Interviewer: What surface does this minibinder cover on its target, an acyl dehydratase from Eubacteriales?

The target sequence is MDYGNSIKKWEEFNVGDSTKYAKTITSADIVIWCGLTGDMNPIHLDREYSRKTQFKDIIVPGIYVLGFISATLGKILGSIYASQTVRFTKPVYVNDTISAESTIIDKLENKRMLKLHTRCANQNEETVLDGEALLYIPRP

The binder starts as GDDDEAEKLLSAFKDYMVESAEELKRSPEYSDADIVAVFRLVLRNFFRQYLDGGGADAATEERAVDEMYEELRRRMRRRGIYLD

Computed backbone of the complex, before any changes:
């Protein structure tokens, strides 16, 4: 896909088309995210607190991982991110490598909406996030 | 008391920020000034959520953030981490 100067037309999108993004998560990512958003939950910032929980360590905010889906959708230039449903299916830890993928599963012709299956998996190929997005494709 | 719990939580947050500082310093994307700005944001958020009982004015908040940051800075320096 040629970024920058090319916006795909509605007719060019096919069911099965996908975009991807991957990142290895660092402690710095968590500190930056919590600083930007105001999320001061100690499960994300206090290792001693987190060690005592069922998770046994600091966990990455689930909504931060959803941001990787936004990165995959942002590759569809000109689209408008209209809605997202999501389930957080496994905890994510610092040093996990997360692969995000958004795949077109339906084209809603009367609304010019792409329906996408949105999934993140860790380095062990385990799903950590699963959901659906709707992207509106404006007329030229 | 409640003050003791907030101080313990703040200390734990500072320890984690020190840990993250090593990673941030290695990253080519962030200057020392960027790292300082992020750390001050975290401390300000902490103040607002856990320490501010009801509408501290801007000067009081800034002084509290300055004090928390100076202690964080000392912790970083003890670990050999220097931010300008």
């Amino acid at each position: 896909m040629d970024y920058g100067n090319s916006i795909k037309k509605w007719e060019e999108f096919n069911v099965g088309d996908s975009t991807k993004y991957a990142k290895t998560i660092t402690s710095a990512d968590i500190v930056i995210w919590c600083g930007l958003t105001g999320d001061m939950n100690p499960i994300h910032l206090d290792r001693e607190y987190s060690r005592k929980t069922q998770f046994k360590d600091i966990i990455v905010p689930g909504i931060y991982v959803l941001g990787f889906i936004s990165a995959t959708l942002g590759k569809i230039l000109g689209s408008i991110y209209a809605s997202q449903t999501v389930r957080f299916t496994k905890p994510v830890y610092v040093n996990d490598t997360i692969s995000a993928e958004s795949t077109i599963i339906d084209k809603l012709e009367n609304k010019r909406m792409l329906k996408l299956h949105t999934r993140c998996a860790n380095q062990n190929e385990e799903t950590v996030l699963d959901g659906e997005a709707l992207l509106y494709i404006p007329r030229p | 008391g409640d003050d003791d719990e907030a101080e313990k939580l703040l200390s734990a947050f500072k320890d984690y920020m020190v840990e993250s500082a090593e990673e941030l310093k290695r990253s080519p994307e962030y200057s020392d000034a960027d790292i300082v700005a992020v750390f001050r944001l975290v401390l300000r958020n902490f103040f607002r959520q856990y320490l501010d009982g009801g509408g501290a004015d801007a000067a009081t908040e800034e002084r509290a953030v300055d004090e928390m940051y100076e202690e964080l800075r000392r912790r970083m320096r003890r670990r050999g981490i220097y931010l300008d």

Designer: Two binder helices lie across a largely nonpolar patch, including the target's Val31, Ile32, Met40, Pro42 and Leu45. Polar target residues such as Ser27, Asp46 and Arg47 border it. All structures and binding outcomes here are computed by modelling each variant's interface, and none is measured.

Interviewer: What does Ala12→His do in the binder's first helix?

Designer: It is computed to be favorable. Alanine simply rests against the target's Asp46. Histidine keeps that contact, hydrogen-bonds to Asp46 and reaches Glu48, so its ring seems well suited to this acidic edge. It is carried forward.

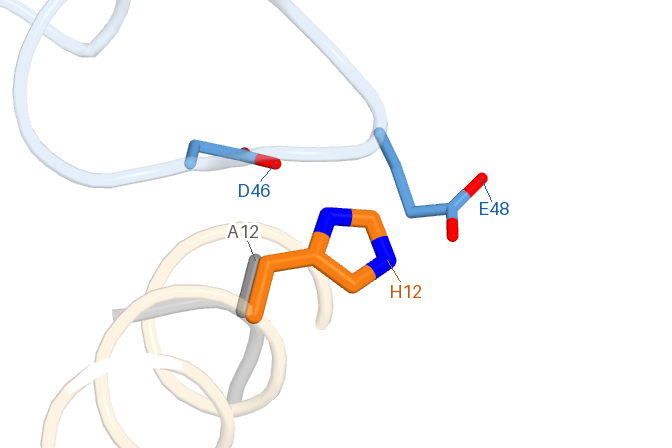
Ala12→His beside Asp46 and Glu48, with the old side chain gray, the new one orange and target residues blue. Only one of the repeated predictions is pictured each time, with dashes for its possible hydrogen bonds; some don't hold up in repeat predictions, and the text doesn't count them.

Interviewer: And Phe39→Asn/Phe46→Met, in the second helix?

Designer: That pair is computed to be unfavorable, and we drop it. Phe39 lies against the target's Val31, whereas asparagine finds no lasting partner, and the binder's Val38 loses Val31 too. Position 46 only grazes the target's Met40 either way. Uncovering Val31 is the likelier cost, though the changes are not separated.

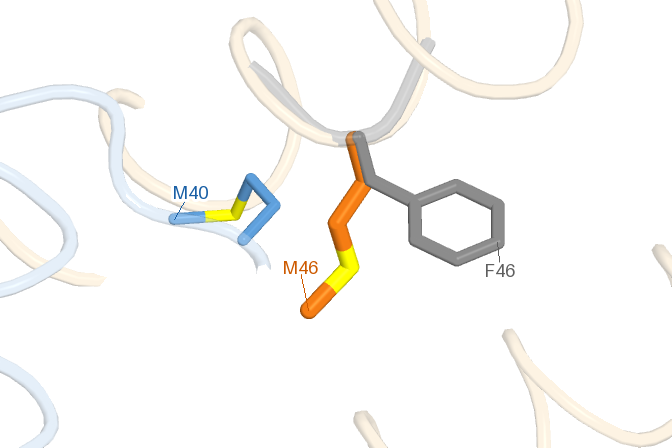
Phe46→Met near the target's Met40.

Interviewer: How does Glu23→Asp/Val42→Ala fare, with a change in each helix?

Designer: It is computed to be strongly unfavorable and is discarded. Glu23 hydrogen-bonds to the target's Ser27 and the backbone of Ser27 and Ala28, while Val42 sits against Val31 and Met40. With both shortened, the model cannot place the binder reliably, so there are no new contacts to show which change matters.

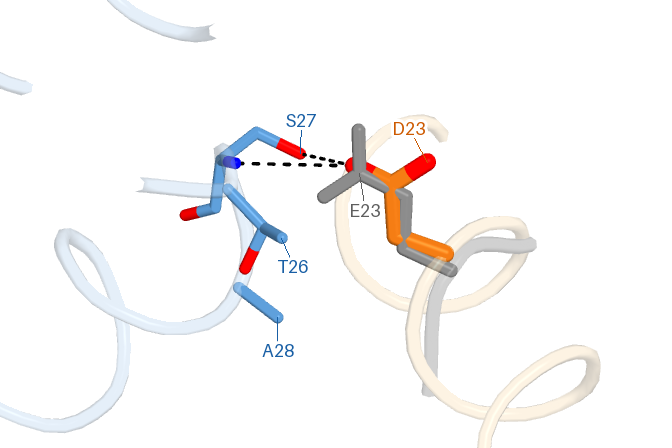
Glu23→Asp by the target's Thr26, Ser27 and Ala28.

Interviewer: What about His12→Ser?

Designer: The variant is computed to be very unfavorable, so histidine stays. Serine still touches the target's Asp46 but loses the hydrogen bond and the contact with Glu48, and the binder's Val38 slips off Val31. Since alanine also does less well than histidine, reach probably matters here as well as polarity.

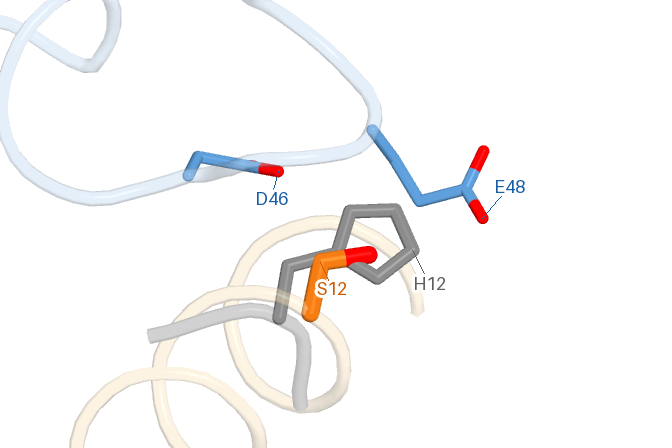
His12→Ser with the target's Asp46 and Glu48.

Interviewer: Take Tyr16→Phe/Ser20→Ala, a turn apart on the first helix.

Designer: Together they are computed to be favorable, and both are kept. Phe16 retains tyrosine's contacts with the target's Ser27, Val31, Leu45, Arg47 and Ile58, and adds Ile30. Ala20 meets Ser27, Ala28 and Val31, as serine does. Each change removes a hydroxyl, which plausibly suits these mostly nonpolar surroundings. The binder's Glu19 gains contact with Ser27, although Glu23 loses its hydrogen bonds.

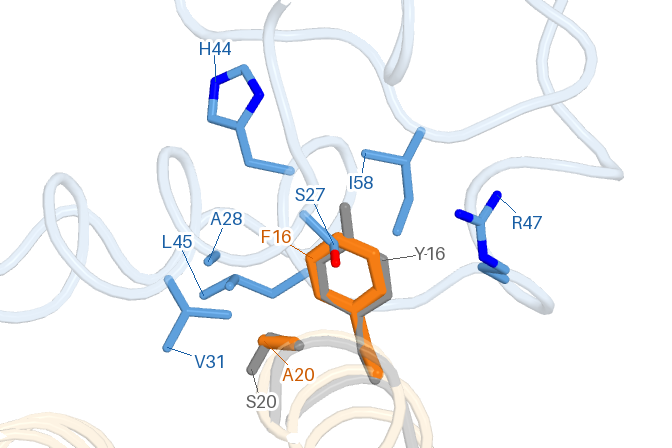
Tyr16→Phe/Ser20→Ala among the target's Ser27, Ala28, Val31, Leu45, Arg47 and Ile58.

Interviewer: What happens with Asp3→Arg/Leu9→Arg, early in that helix?

Designer: The effect is computed to be about neutral, and the best design so far stands. Position 3 stays clear of the target with either residue. Leu9 touches the target's Pro42 and Asp46, while arginine keeps only Pro42. Its positive charge might seem a match for Asp46, but no salt bridge appears.

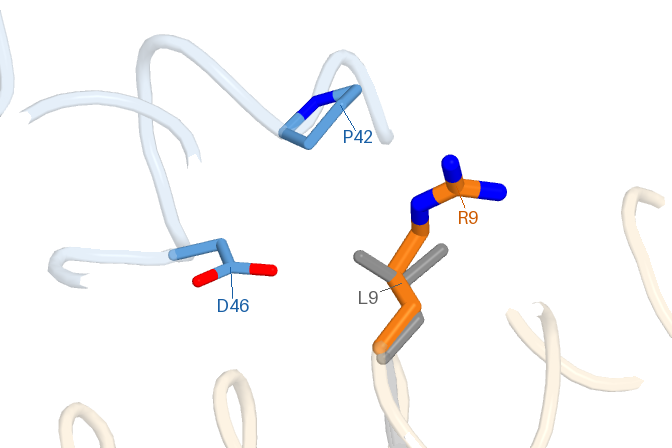
Leu9→Arg next to the target's Pro42 and Asp46.

Interviewer: And Phe16→Val/Asn45→Arg?

Designer: This is computed to be unfavorable, so neither is adopted. Val16 retains the target's Leu45 and Ile58 but loses Ser27, Ile30, Val31 and Arg47, and the binder's Ala20 leaves Ser27. In the second helix, Arg45 keeps asparagine's hydrogen bond to the target's Gly35 backbone and adds another to the Leu36 backbone. The loss of the ring may outweigh that gain.

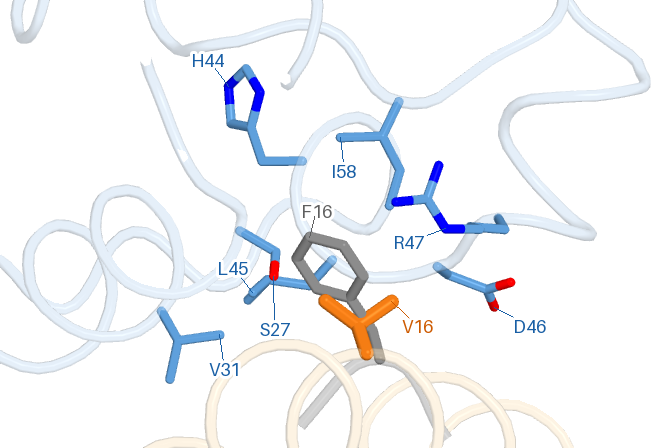
Phe16→Val amid the target's Ser27, Val31, Leu45, Arg47 and Ile58.

Interviewer: Where does Ile35→Met/Val38→Ala lead, in the second helix?

Designer: To a variant computed to be favorable, which becomes the best design so far. Ile35 has no steady partner, but flexible methionine reaches the target's Ala28 and Val31. Ala38 keeps valine's contact with Ile32 using less bulk. Elsewhere, the binder's Glu23 regains hydrogen bonds to Ser27, and its Glu29 forms a salt bridge with the target's Lys23, while binder residues 19, 20 and 24 give up some packing. The pair may let the binder settle differently, and neither change can take sole credit.

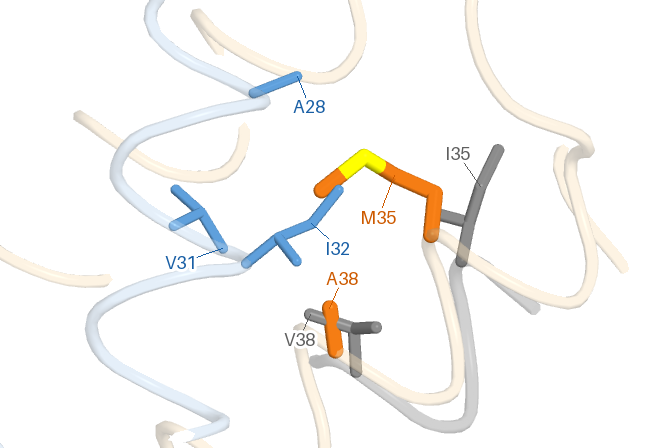
Ile35→Met/Val38→Ala facing the target's Ala28, Val31 and Ile32.

Interviewer: What comes of Phe13→Leu/Met35→Gln?

Designer: It is computed to be markedly unfavorable and is set aside. In the first helix, Phe13 spans the target's Met40, Pro42, Leu45 and Asp46, whereas leucine touches only Leu45. Polar Gln35 loses methionine's hold on Ala28 and Val31. The recently gained bonds to Ser27 and Lys23 vanish as the earlier packing returns. That reversal suggests a role for position 35, but this pair cannot divide the blame.

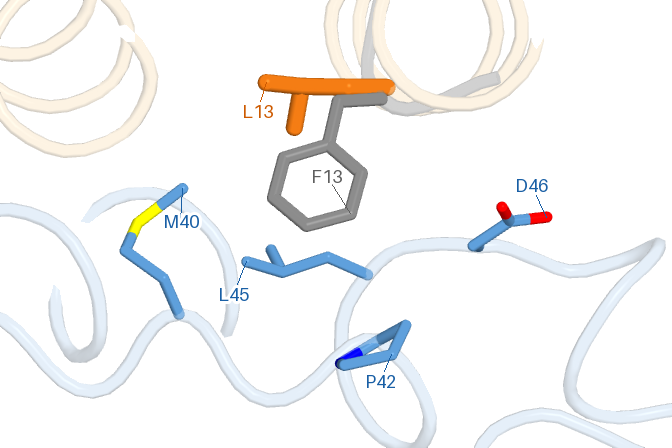
Phe13→Leu against the target's Met40, Pro42, Leu45 and Asp46.

Interviewer: How about Val42→Arg alone?

Designer: The change is computed to be strongly unfavorable, and valine stays. No dependable arrangement of the complex emerges. Valine nestles against the target's Val31 and Met40, and I infer that a long, charged side chain fits that nonpolar spot poorly.

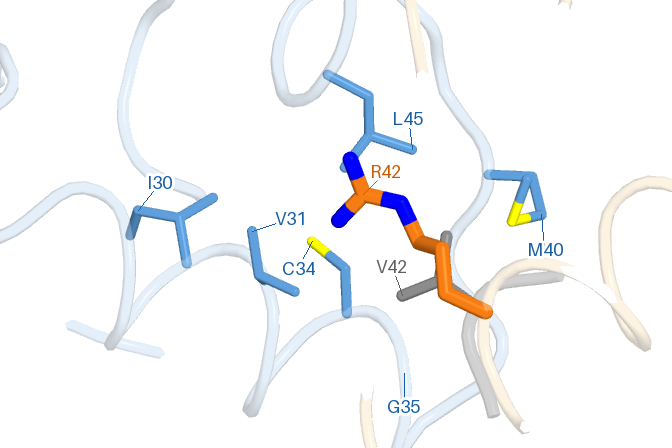
Val42→Arg near the target's Val31, Cys34, Gly35, Met40 and Leu45.

Interviewer: And Leu9→Arg by itself?

Designer: It is computed to be essentially neutral, so we keep leucine. Arginine again holds the target's Pro42 and lets go of Asp46. That particular contact appears to contribute little.

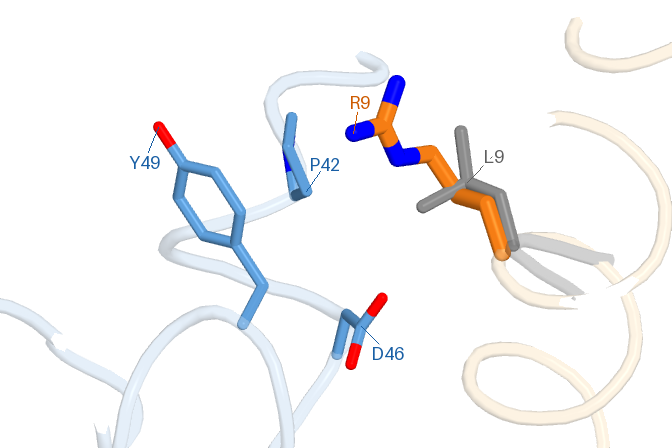
Leu9→Arg with the target's Pro42, Asp46 and Tyr49.

Interviewer: What does Glu19→Gln/Val42→Tyr give?

Designer: An outcome computed to be highly unfavorable, and we keep neither. The binder's position again becomes uncertain. Glutamine lacks the charge behind Glu19's salt bridge to the target's Arg47, and tyrosine is much bulkier than the valine beside Val31 and Met40. Alanine, arginine and tyrosine at 42 all accompany uncertain placement, suggesting a snug site, though only arginine is tested alone.

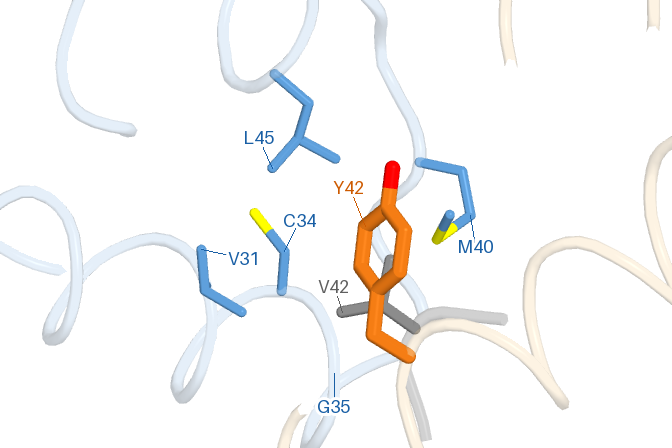
Val42→Tyr beside the target's Val31, Gly35, Met40 and Leu45.

Interviewer: Consider Glu23→Asp/Leu24→Ala, neighbors in the first helix.

Designer: These are computed to be favorable and are carried forward. Asp23 still touches the target's Thr26 and hydrogen-bonds to Ser27 and its backbone, but loses the bond to Ala28. Ala24 brushes Ala28, where leucine has no steady contact. The binder's Ala20 regains Val31 as Met35 loses it. These exchanges don't clearly explain the gain. Still, aspartate is tolerated here, which casts more suspicion on Val42→Ala in the earlier pairing.

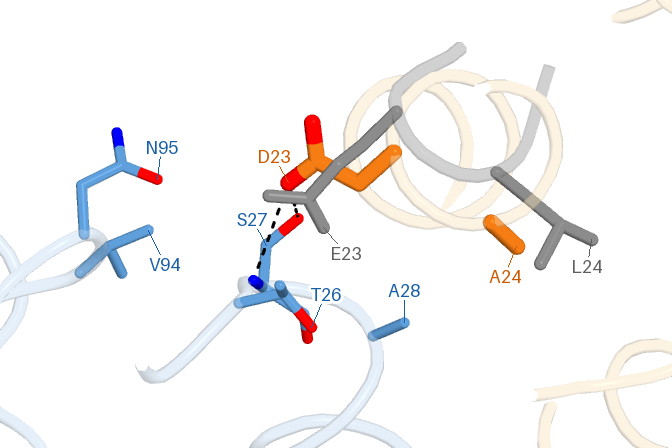
Glu23→Asp/Leu24→Ala alongside the target's Thr26, Ser27 and Ala28.

Interviewer: What about Glu19→Asp/Ala38→Leu?

Designer: That combination is computed to be very unfavorable, and it is dropped. Asp19 preserves the salt bridge to the target's Arg47 and adds a backbone hydrogen bond with Ser27. Leu38 keeps Ile32 and reaches Leu36, but the binder's Met35 loses Ala28 and Ile32. Leucine may be crowding methionine out, although a cost from the shorter acid remains possible.

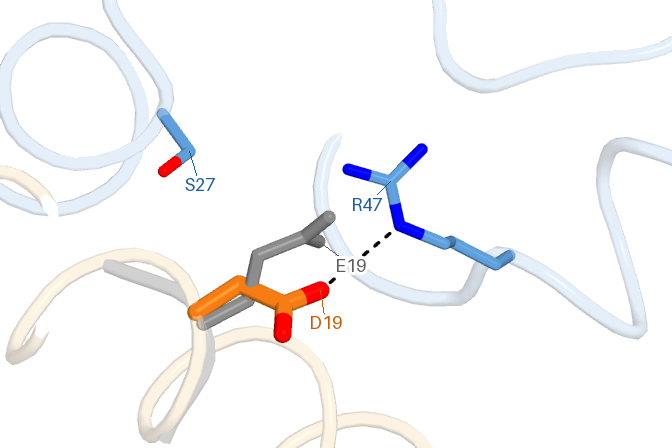
Glu19→Asp with the target's Ser27 and Arg47.

Interviewer: And Leu9→Arg/Tyr82→Arg, which includes a loop position near the binder's end?

Designer: The pair is computed to be roughly neutral and is not adopted. Arg9 again keeps only the target's Pro42, and neither residue at 82 engages the target. The binder's Tyr50 loses its hydrogen bond to the target's Met40 backbone, apparently at little cost.

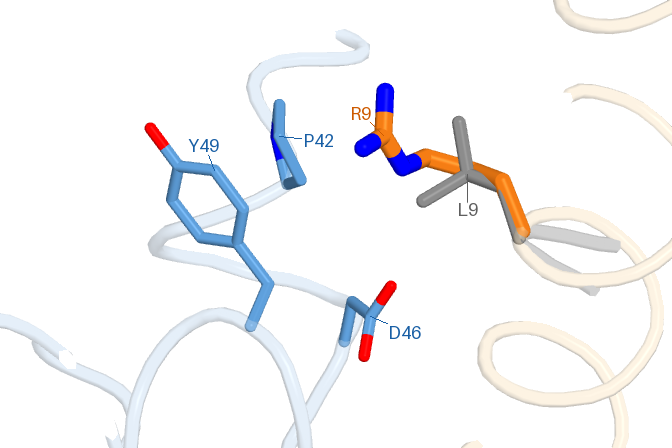
Leu9→Arg in the vicinity of the target's Pro42, Asp46 and Tyr49.

Interviewer: How does Leu9→Gln/Phe16→Ser turn out?

Designer: It is computed to be sharply unfavorable, so both stay as they are. Gln9 only skims the target's Pro42 and Asp46. Ser16 hydrogen-bonds to the backbone of Leu45 and Arg47 but gives up the ring's broad packing, and the binder's Met17 and Ala20 lose Val31. New contacts from its Phe46 and Gln49 around the target's Met40 don't compensate. Since position 9 tolerates arginine, I suspect mainly the missing ring.

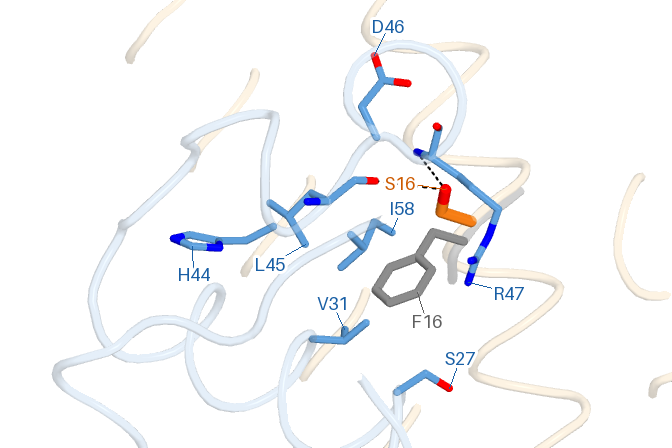
Phe16→Ser surrounded by the target's Ser27, Val31, Leu45, Arg47 and Ile58.

Interviewer: What of Phe16→His/Glu19→Ala?

Designer: This too is computed to be strongly unfavorable and is discarded. His16 keeps only the target's Leu45 and Ile58, so a smaller, polar ring seems a poor substitute. Ala19 forfeits the salt bridge to Arg47. The binder's Leu9 also leaves Pro42, and Tyr50 loses its hydrogen bond. Either change could drive the decline.

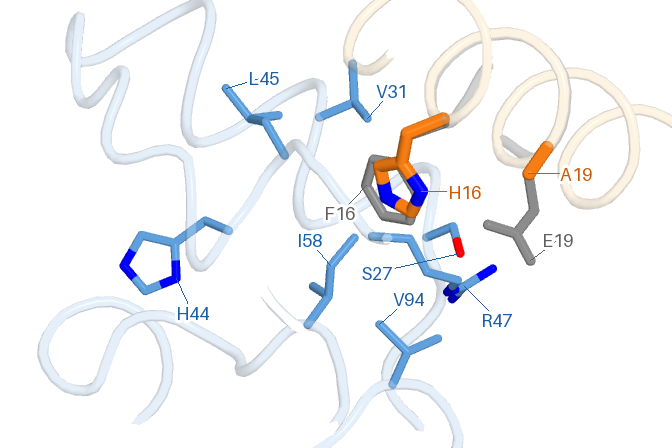
Phe16→His/Glu19→Ala near the target's Ser27, Val31, Leu45, Arg47 and Ile58.

Interviewer: And Leu9→Arg/Phe13→Thr?

Designer: It is computed to be about neutral, leaving the best design so far in place. Arg9 keeps just the target's Pro42, and Thr13 only brushes Leu45, giving up Met40, Pro42 and Asp46. The binder's Phe16 loses Arg47, while its Phe46 gains Met40. The contacts don't readily explain such tolerance, but it points toward Met35→Gln as the larger cost in the earlier pairing with Phe13→Leu.

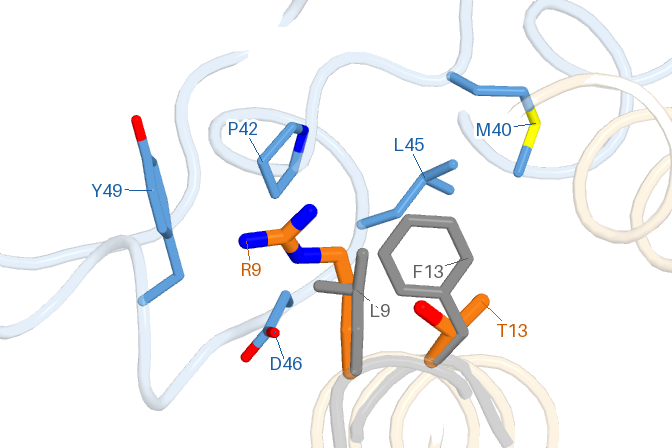
Leu9→Arg/Phe13→Thr by the target's Met40, Pro42, Leu45 and Asp46.

Interviewer: Which design is best overall?

Designer: The one carrying Ala12→His/Tyr16→Phe/Ser20→Ala/Glu23→Asp/Leu24→Ala/Ile35→Met/Val38→Ala. It is computed to be far more favorable than the start, with a confidently predicted interface.

Its sequence is GDDDEAEKLLSHFKDFMVEAAEDAKRSPEYSDADMVAAFRLVLRNFFRQYLDGGGADAATEERAVDEMYEELRRRMRRRGIYLD

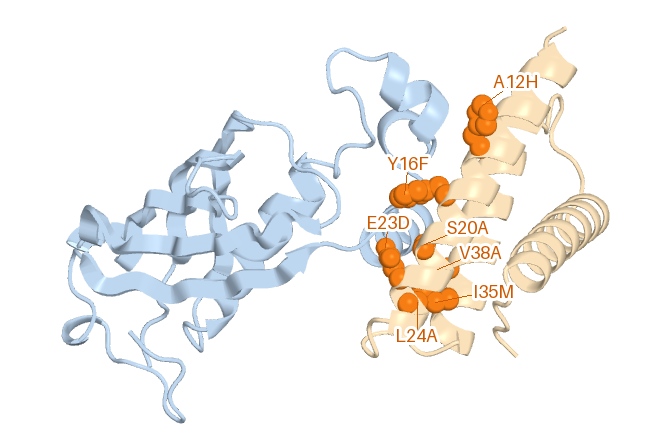
The whole final complex, with the target pale blue, the binder pale orange and side chains that differ from the start as orange spheres.

Interviewer: So what does this target want from a binder?

Designer: The predictions favor a nonpolar center: phenylalanine at binder position 16 against the target's Val31, Leu45 and Ile58, valine at 42 against Val31 and Met40, and methionine at 35 by Ala28 and Ile32. The best design also keeps Phe39 on Val31 and small alanines at 20, 24 and 38.

Around that center, they favor histidine at 12 for the target's Asp46, an acid at 23 for Ser27, and probably glutamate at 19 for Arg47. The binder's Asn45 bonds to the target's backbone, while positions 9 and 13 look more forgiving.

They argue against serine at 12, arginine or other changes of size at 42, small or polar residues at 16, polar ones at 35 and 39, and bulk at 38. Only the changes at 12 and arginine at 42 support those warnings on their own; the rest are inferred from pairs.